The binder covers a broad, largely hydrophobic surface of a nuclear transport factor 2 family protein from Flavobacterium sp., where strands, helices and loops meet and a few basic side chains lie nearby.

Target sequence: MTPSAIEIVKQFYTAFQNGNSQAMKACYNEQALFSDPVFGLLNYTEVSAMWEMLLKRSKGNLSITFDDIIQNNDIVCVTWIAEYSFGKENRRVKNIIRAKIKCKDGKIIEHHDSFDLWKWNRMALGWKGVLLGWTPFMKRKIKAQALQSLNTYLNRT

Starting binder, a 64-residue minibinder with three helices: QKKLSPIEEAMAIAEEILDGGGSPETMDKASKFYDKYEGSDEDDEEAVMAMQMMDMVLFLRLFQ

This is the structural model for those sequences.
Amino acid sequence: MTPSAIEIVKQFYTAFQNGNSQAMKACYNEQALFSDPVFGLLNYTEVSAMWEMLLKRSKGNLSITFDDIIQNNDIVCVTWIAEYSFGKENRRVKNIIRAKIKCKDGKIIEHHDSFDLWKWNRMALGWKGVLLGWTPFMKRKIKAQALQSLNTYLNRT
Amino acid sequence: QKKLSPIEEAMAIAEEILDGGGSPETMDKASKFYDKYEGSDEDDEEAVMAMQMMDMVLFLRLFQ
């Protein structure tokens, strides 16, 4: 019996919420492609390692919630929130992420994450135009460091 | 002397985090940045975007 796309997405984020990277990995098709603003494009092995690395290294400091699972044709949309602390005073931060997921044969085959306001309306405001040079540069720098961490993790596991 | 915009302030702190690995002093700057802007109106697009840029860099640190 093949689970629905909504059921698979719910399983994935429930596993995420429970800190279970192996259950998250089991939700992916081995041909899956993932993308987000931090890591860029990742294949099955890379995205599985990325979630494992996140859960292992954030131990005890990451709370996941999700809501608004809505299917439109073959795409499932979900909003999820990463909540964590930083600094001596344990300042709480919430990252709101929108996921668009496509399933094939009861597994995730395409997975695209975006920050809700990171969807690059940067051209709509004049001050965003002033920062265009910095924003692409900073995104490349962040991506390079994220991929370096992931590749190091993959080579050690 | 030009006052830094919320975006420019976030950029400066983010560069310190990425270059210096997020010393306690730098993380204190990040915390004070949120103190200054977290109460901003949702219509204050510049403050909201600046906080989102900071969120992205701090999210990366979860992998460190």

Every structure and outcome here is a computed prediction, with no lab measurement behind it. Substitutions are always in the binder, and each variant is compared with the baseline, the best design up to that point.

## Variant 1: Leu18Arg/Ala30Lys

Binder Leu18, in helix 1, rests against target Met138, Lys141 and Gln145, while Ala30, in helix 2, touches target Phe86. The complex bearing Leu18Arg/Ala30Lys is likely looser than the baseline's. No reliable pose emerges. Arginine near target Lys141 could be repelled, or lysine could crowd Phe86, but the two effects can't be separated.

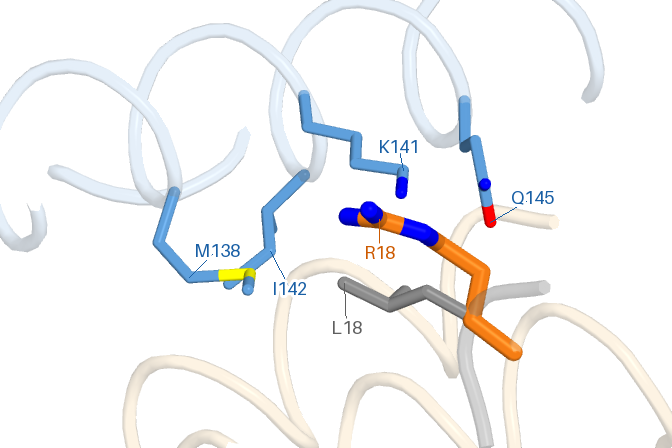
Leu18Arg laid onto the earlier pose, with the old side chain gray, the new one orange, and target Met138, Lys141, Ile142 and Gln145 blue. Each close-up shows one of several predicted models, with close polar atoms joined by dashes; a bond that most other predictions lack is treated as absent in the text.

## Variant 2: Met27Arg/Asp35Gln/Glu38Trp/Leu60Glu

Binder Met27 touches target Phe86, Asp35 and Glu38 form salt bridges with target Arg91, and Leu60, in helix 3, meets target Ile142 and Ala146. This set is expected to weaken the complex. The binder's placement becomes uncertain, perhaps because charges replace hydrophobic contacts while Arg91 loses its acidic partners.

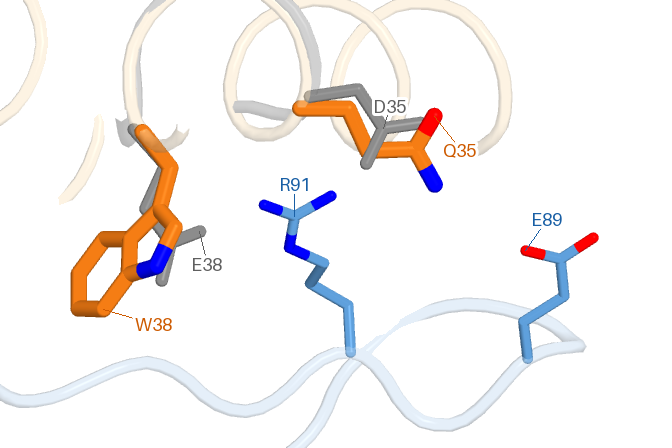
Glu38Trp and Asp35Gln laid onto the earlier pose, by target Glu89 and Arg91.

## Variant 3: Phe59Trp

Binder Phe59, in helix 3, lies against target Ala82, Tyr84 and Asn95, with a backbone hydrogen bond to Tyr84. According to the prediction, Phe59Trp makes the binder far better at holding the target. Tryptophan keeps Ala82, Tyr84 and the hydrogen bond, gives up Asn95, and reaches target Leu54 and Trp80. The larger ring probably fills this hydrophobic pocket more completely. This becomes the baseline.

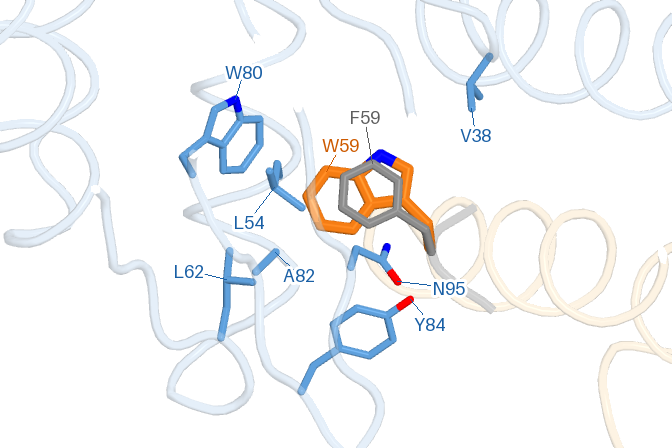
Phe59Trp among target Leu54, Trp80, Ala82, Tyr84 and Asn95.

## Variant 4: Asp19Pro/Leu62Tyr

Binder Asp19 pairs with target Lys141, and binder Leu62 sits against target Leu54 and Tyr84. The complex with Asp19Pro/Leu62Tyr is likely much looser. Tyrosine actually adds contacts, including hydrogen bonds to target Arg57 and Asn61, but proline loses the salt bridge and helix 1 sheds contacts with target Met138 and Lys141. Proline may distort that helix, though it isn't tested alone.

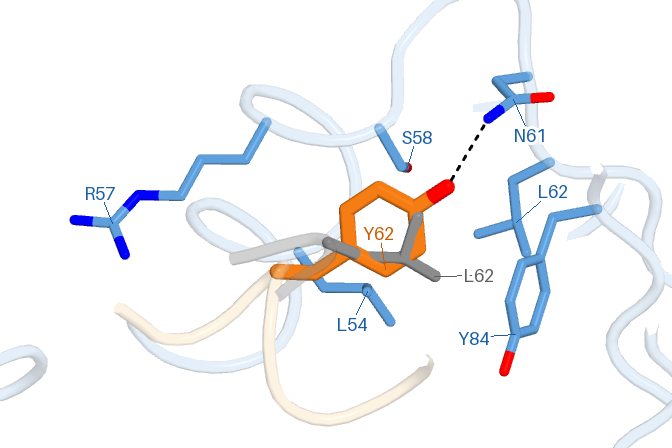
Leu62Tyr beside target Leu54, Arg57, Ser58, Asn61 and Tyr84.

## Variant 5: Asp19Leu/Val57Gly/Leu60Val/Leu62Met

Besides binder Asp19 and Leu62, this changes Val57, which touches target Ile142, and Leu60, now against target Gln145 and Ala146. The combination is expected to weaken the complex greatly. The salt bridge goes, glycine makes no lasting contact, valine shifts to target Val38 and Ile142, and methionine trades target Leu54 for Ser58. Poorer packing and a helix loosened by glycine are plausible causes.

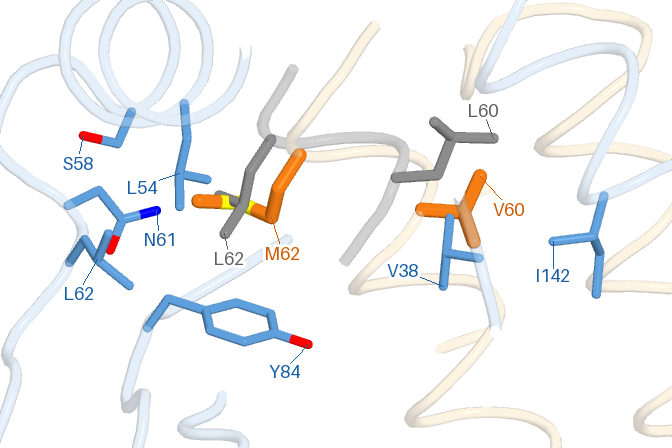
Leu62Met and Leu60Val near target Val38, Leu54, Ser58, Tyr84 and Ile142.

## Variant 6: Ser31Glu

Binder Ser31 touches target Phe86 and makes a backbone hydrogen bond with target Arg91. Ser31Glu is predicted to leave the binder about as good at holding the target. Glutamate keeps Phe86 and bonds instead to the backbone of target Lys88 and Glu89, while binder Met27 loses Phe86. The trade looks even, and Ser31 stays.

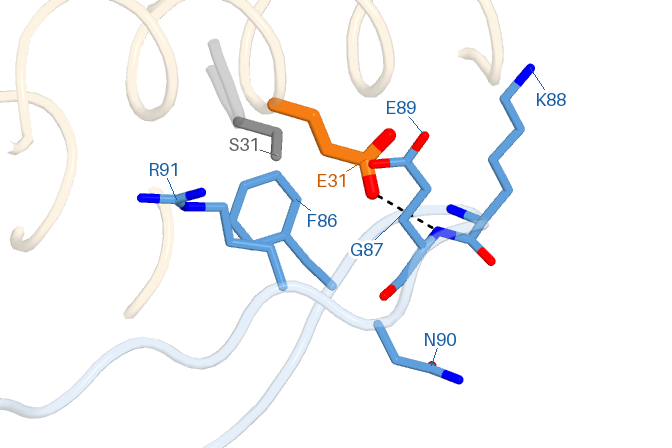
Ser31Glu alongside target Phe86 through Arg91.

## Variant 7: Glu8Met/Glu15Asn/Glu45Ile/Leu60Glu

Binder Glu8 has no persistent partner, Glu15 touches target Met138, Glu45 grazes target Arg122, and Leu60 meets target Gln145 and Ala146. The resulting complex is likely far looser than the baseline's. As in variant 2, which shares Leu60Glu, there is no dependable pose. That makes a carboxylate in this mostly nonpolar spot a suspect, although other substitutions accompany it both times.

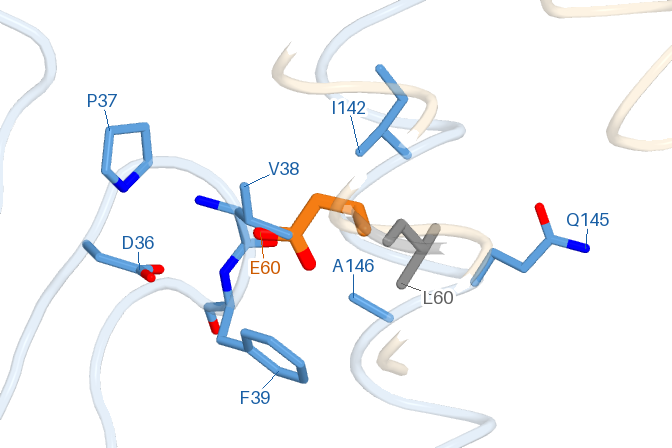
Leu60Glu laid onto the earlier pose, near target Val38, Phe39, Ile142, Gln145 and Ala146.

## Variant 8: Trp59Phe/Leu62Ile

Binder Trp59 occupies the pocket at target Leu54, Trp80, Ala82 and Tyr84, and binder Leu62 shares Leu54 and Tyr84. Trp59Phe/Leu62Ile is expected to weaken the complex sharply. The pose becomes unreliable. Undoing variant 3 probably costs a good deal, and since the starting design does settle into a pose with phenylalanine, the β-branched isoleucine may also fit poorly.

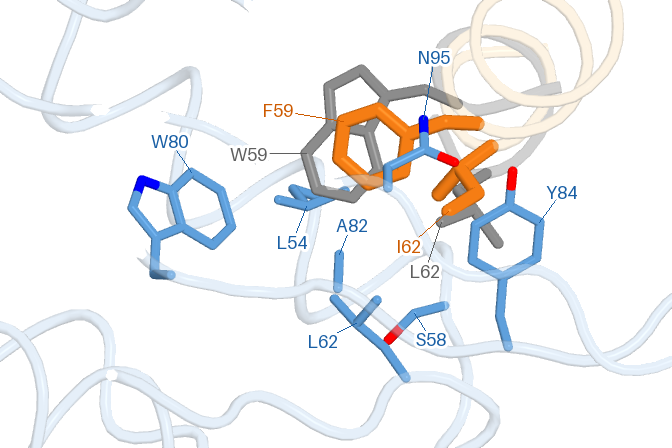
Trp59Phe and Leu62Ile with target Leu54, Ser58, Trp80, Ala82 and Tyr84.

## Variant 9: Met11Glu/Glu42Pro

Binder Met11 lies against target Trp134 and Met138, while Glu42, in the loop before helix 3, has no regular partner. According to the prediction, this pair makes the binder better at holding the target. Glu11 keeps Met138 and hydrogen-bonds to target Thr135, Pro42 brushes target Arg122, and binder Glu15 gains a salt bridge to target Lys141. The polar bonds or a stiffer loop could be responsible. Both substitutions join the baseline.

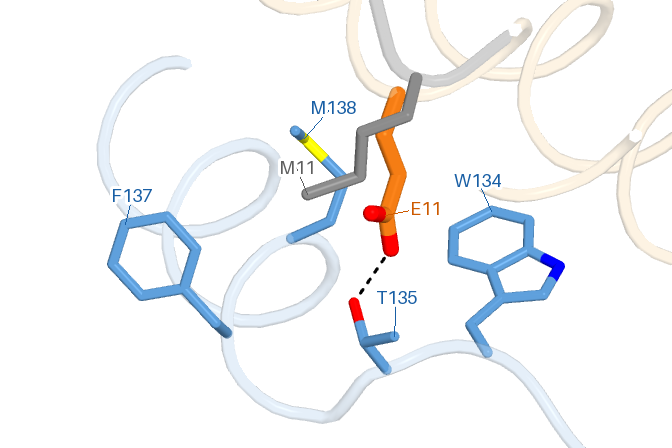
Met11Glu beside target Trp134, Thr135, Phe137 and Met138.

## Variant 10: Leu18Tyr/Leu58Phe

Binder Leu18 contacts target Lys141 and Gln145, and Leu58 touches target Phe86. The complex with both aromatics is likely looser. Tyr18 adds target Ile142 but loses a backbone hydrogen bond to Gln145. Phe58 still meets Phe86, but binder Met27 and Ser31 no longer do, which suggests that the extra bulk displaces helix 2.

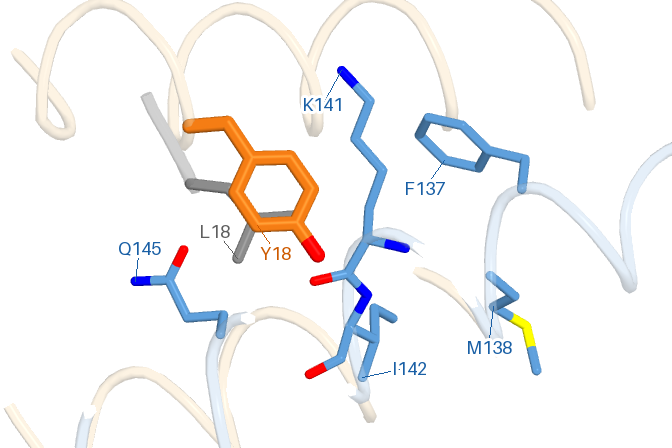
Leu18Tyr near target Met138, Lys141, Ile142 and Gln145.

## Variant 11: Met53Asn

Binder Met53, in helix 3, rests on target Trp134 and Met138. Met53Asn is expected to leave the complex essentially unchanged. Asparagine keeps only Trp134, while binder Glu11 and Ala14 pick up contacts with that same ring, possibly compensating. The baseline keeps methionine.

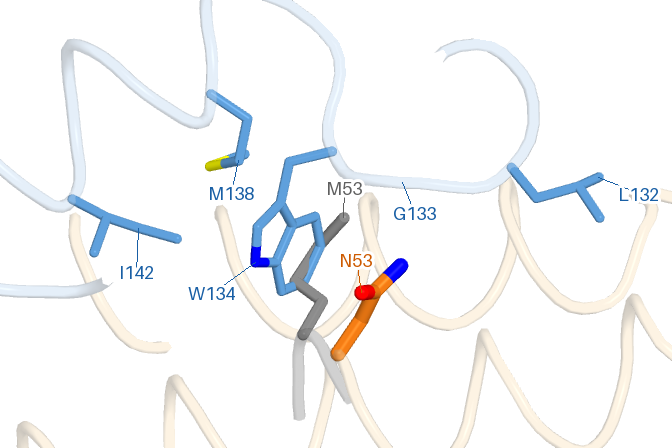
Met53Asn near target Gly133, Trp134, Met138 and Ile142.

## Variant 12: Glu15Ala/Ala30Asn/Glu45Met/Met53Leu

Binder Glu15 pairs with target Lys141, Ala30 touches target Phe86, Glu45 touches target Arg122, and Met53 lies on target Trp134 and Met138. These substitutions are predicted to make the binder worse at holding the target. Met45 adds target Leu125 and Leu132, and Leu53 preserves methionine's contacts. However, the salt bridge disappears and binder positions 30 and 31 both leave Phe86, so disturbed packing there is one possible cause.

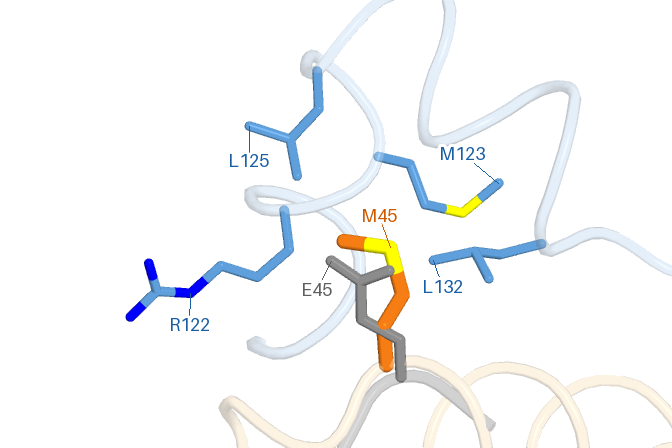
Glu45Met with target Arg122, Met123, Leu125 and Leu132.

## Variant 13: Glu38Asp

Binder Glu38 reaches from a loop to form a salt bridge with target Arg91. The complex with Glu38Asp is likely no different from the baseline's. The shorter acid loses that bridge, while binder Asp43 gains one with target Arg122. The bridge from position 38 seems replaceable, but the baseline keeps Glu38.

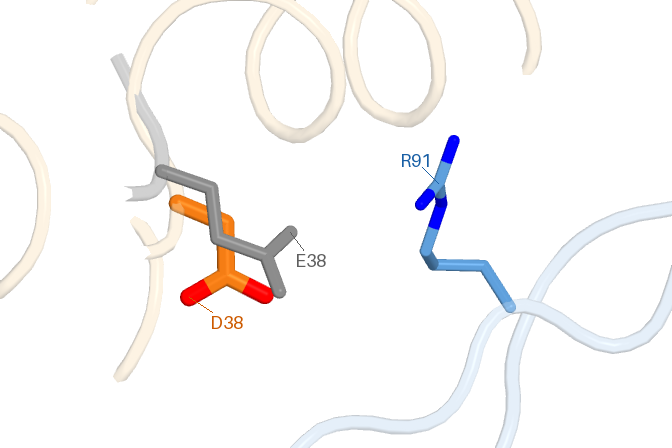
Glu38Asp and target Arg91.

## Variant 14: Met56Lys

Binder Met56 nestles among target Pro37, Val38, Phe115 and Trp134. Met56Lys is expected to weaken the complex. Lysine keeps all but Pro37 and even forms a salt bridge with target Asp116. That bridge probably fails to repay the cost of stripping water from a charge in hydrophobic surroundings.

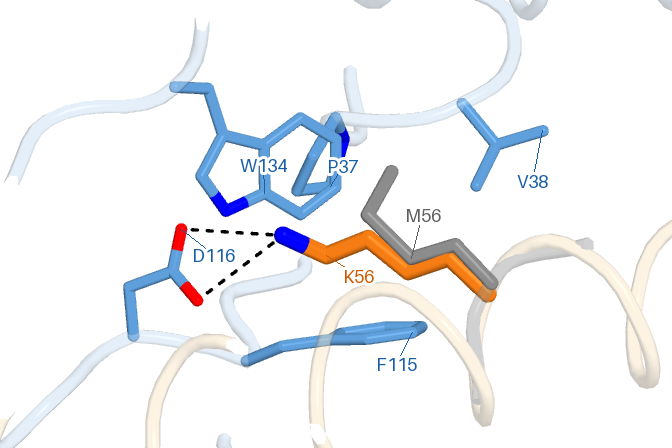
Met56Lys among target Pro37, Val38, Phe115, Asp116 and Trp134.

## Variant 15: Phe63Leu

Binder Phe63, at the end of helix 3, contacts target Phe39, Met50, Met53 and Leu54, with a backbone hydrogen bond to target Arg57. According to the prediction, Phe63Leu makes the binder much worse at holding the target. Leucine retains everything except Met50. The pocket apparently needs the reach and flat face of a ring, beyond mere hydrophobicity.

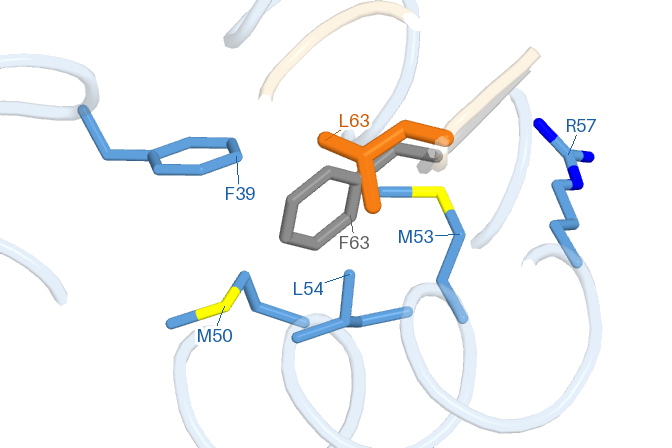
Phe63Leu with target Phe39, Met50, Met53, Leu54 and Arg57.

## Variant 16: Glu15Tyr/Asp19Glu/Leu60Ile/Phe63Asp

Binder Glu15 and Asp19 both pair with target Lys141, Leu60 touches target Val38, Gln145 and Ala146, and Phe63 fills the pocket just described. This complex is likely far looser than the baseline's. Tyr15 lies against target Phe137 and Lys141, Glu19 keeps its bridge, and Ile60 retains only Val38. Asp63 abandons the pocket for a salt bridge with target Arg57. Given variant 15, the emptied pocket is a strong suspect.

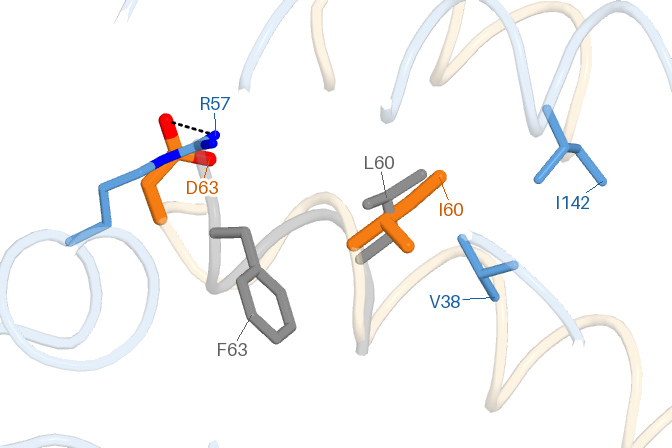
Phe63Asp and Leu60Ile near target Val38, Arg57 and Ile142, with the old binder laid onto the new pose.

## Variant 17: Ser31Glu

On the current baseline, binder Ser31 again touches target Phe86 and hydrogen-bonds to target Arg91. Ser31Glu is expected to leave the complex about as strong. Glutamate swaps Arg91 for the backbone of target Glu89, and binder Asp28 gains a bridge to target Lys88. This edge seems to accept either arrangement, and serine is kept.

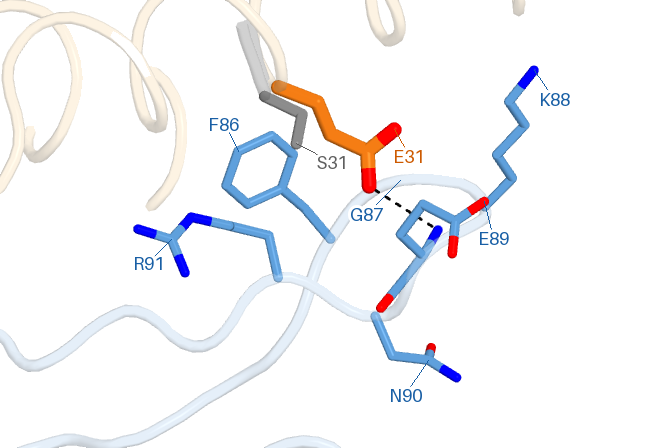
Ser31Glu next to target Phe86, Gly87, Lys88, Glu89 and Arg91.

## Variant 18: Glu15Ser/Ser40Ala/Met53Leu/Asp55His

Binder Glu15 pairs with target Lys141, Ser40 has no stable partner, Met53 touches target Trp134 and Met138, and Asp55 makes a backbone hydrogen bond with target Tyr84. The prediction has this set making the binder better at holding the target. Ser15 gives up the bridge, Ala40 grazes target Trp118, and Leu53 keeps the same neighbors. His55 loses the hydrogen bond but settles against target Val93, Asn95 and Leu117. That packing is a plausible source of the gain, though it isn't isolated. All four are carried forward.

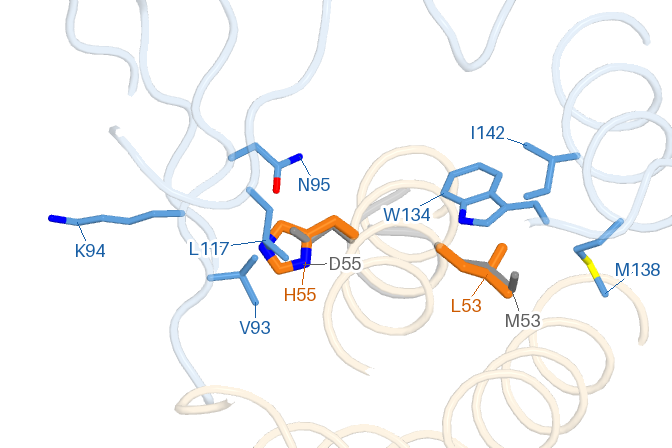
Asp55His and Met53Leu with target Val93, Asn95, Leu117, Trp134 and Met138.

## What this target wants

Variant 18 is the best design overall, with a confidently modelled interface and far stronger predicted binding than the start. It carries Met11Glu/Glu15Ser/Ser40Ala/Glu42Pro/Met53Leu/Asp55His/Phe59Trp.

Final sequence: QKKLSPIEEAEAIASEILDGGGSPETMDKASKFYDKYEGADPDDEEAVMAMQLMHMVLWLRLFQ

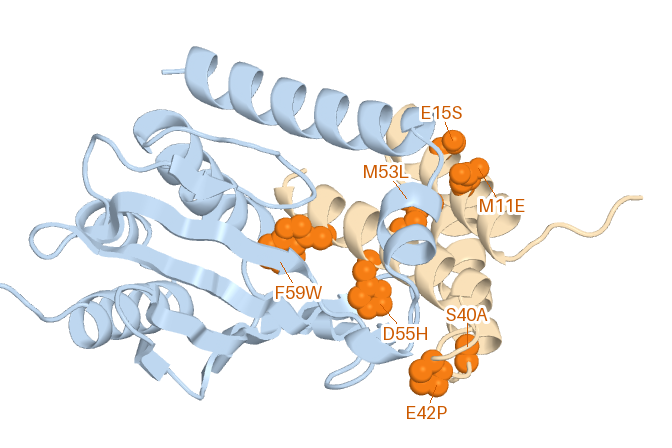
The final complex, with the target pale blue, the binder pale orange, and side chains that differ from the start as orange spheres.

The predictions favor a binder anchored by helix 3. The clearest preferences are tryptophan at binder position 59, against target Leu54, Trp80, Ala82 and Tyr84, and phenylalanine at 63, reaching target Met50. At 56, nonpolar methionine is favored over lysine. Leucine at 58, 60 and 62 and histidine at 55 also fit, though that evidence comes from combined substitutions.

Around this core, the best design keeps binder Met27, Ala30 and Tyr34 against target Phe86, Leu18 against target Gln145, and acids facing target Arg91 and Lys141. Binder positions 31, 38 and 53 tolerate the single substitutions tried, and the salt bridge from position 15 appears dispensable.

The predictions argue against shrinking the aromatic anchors or putting charges into hydrophobic sites, even when a salt bridge results. More tentatively, they disfavor crowding target Phe86 and placing proline or glycine at binder helix positions 19 and 57.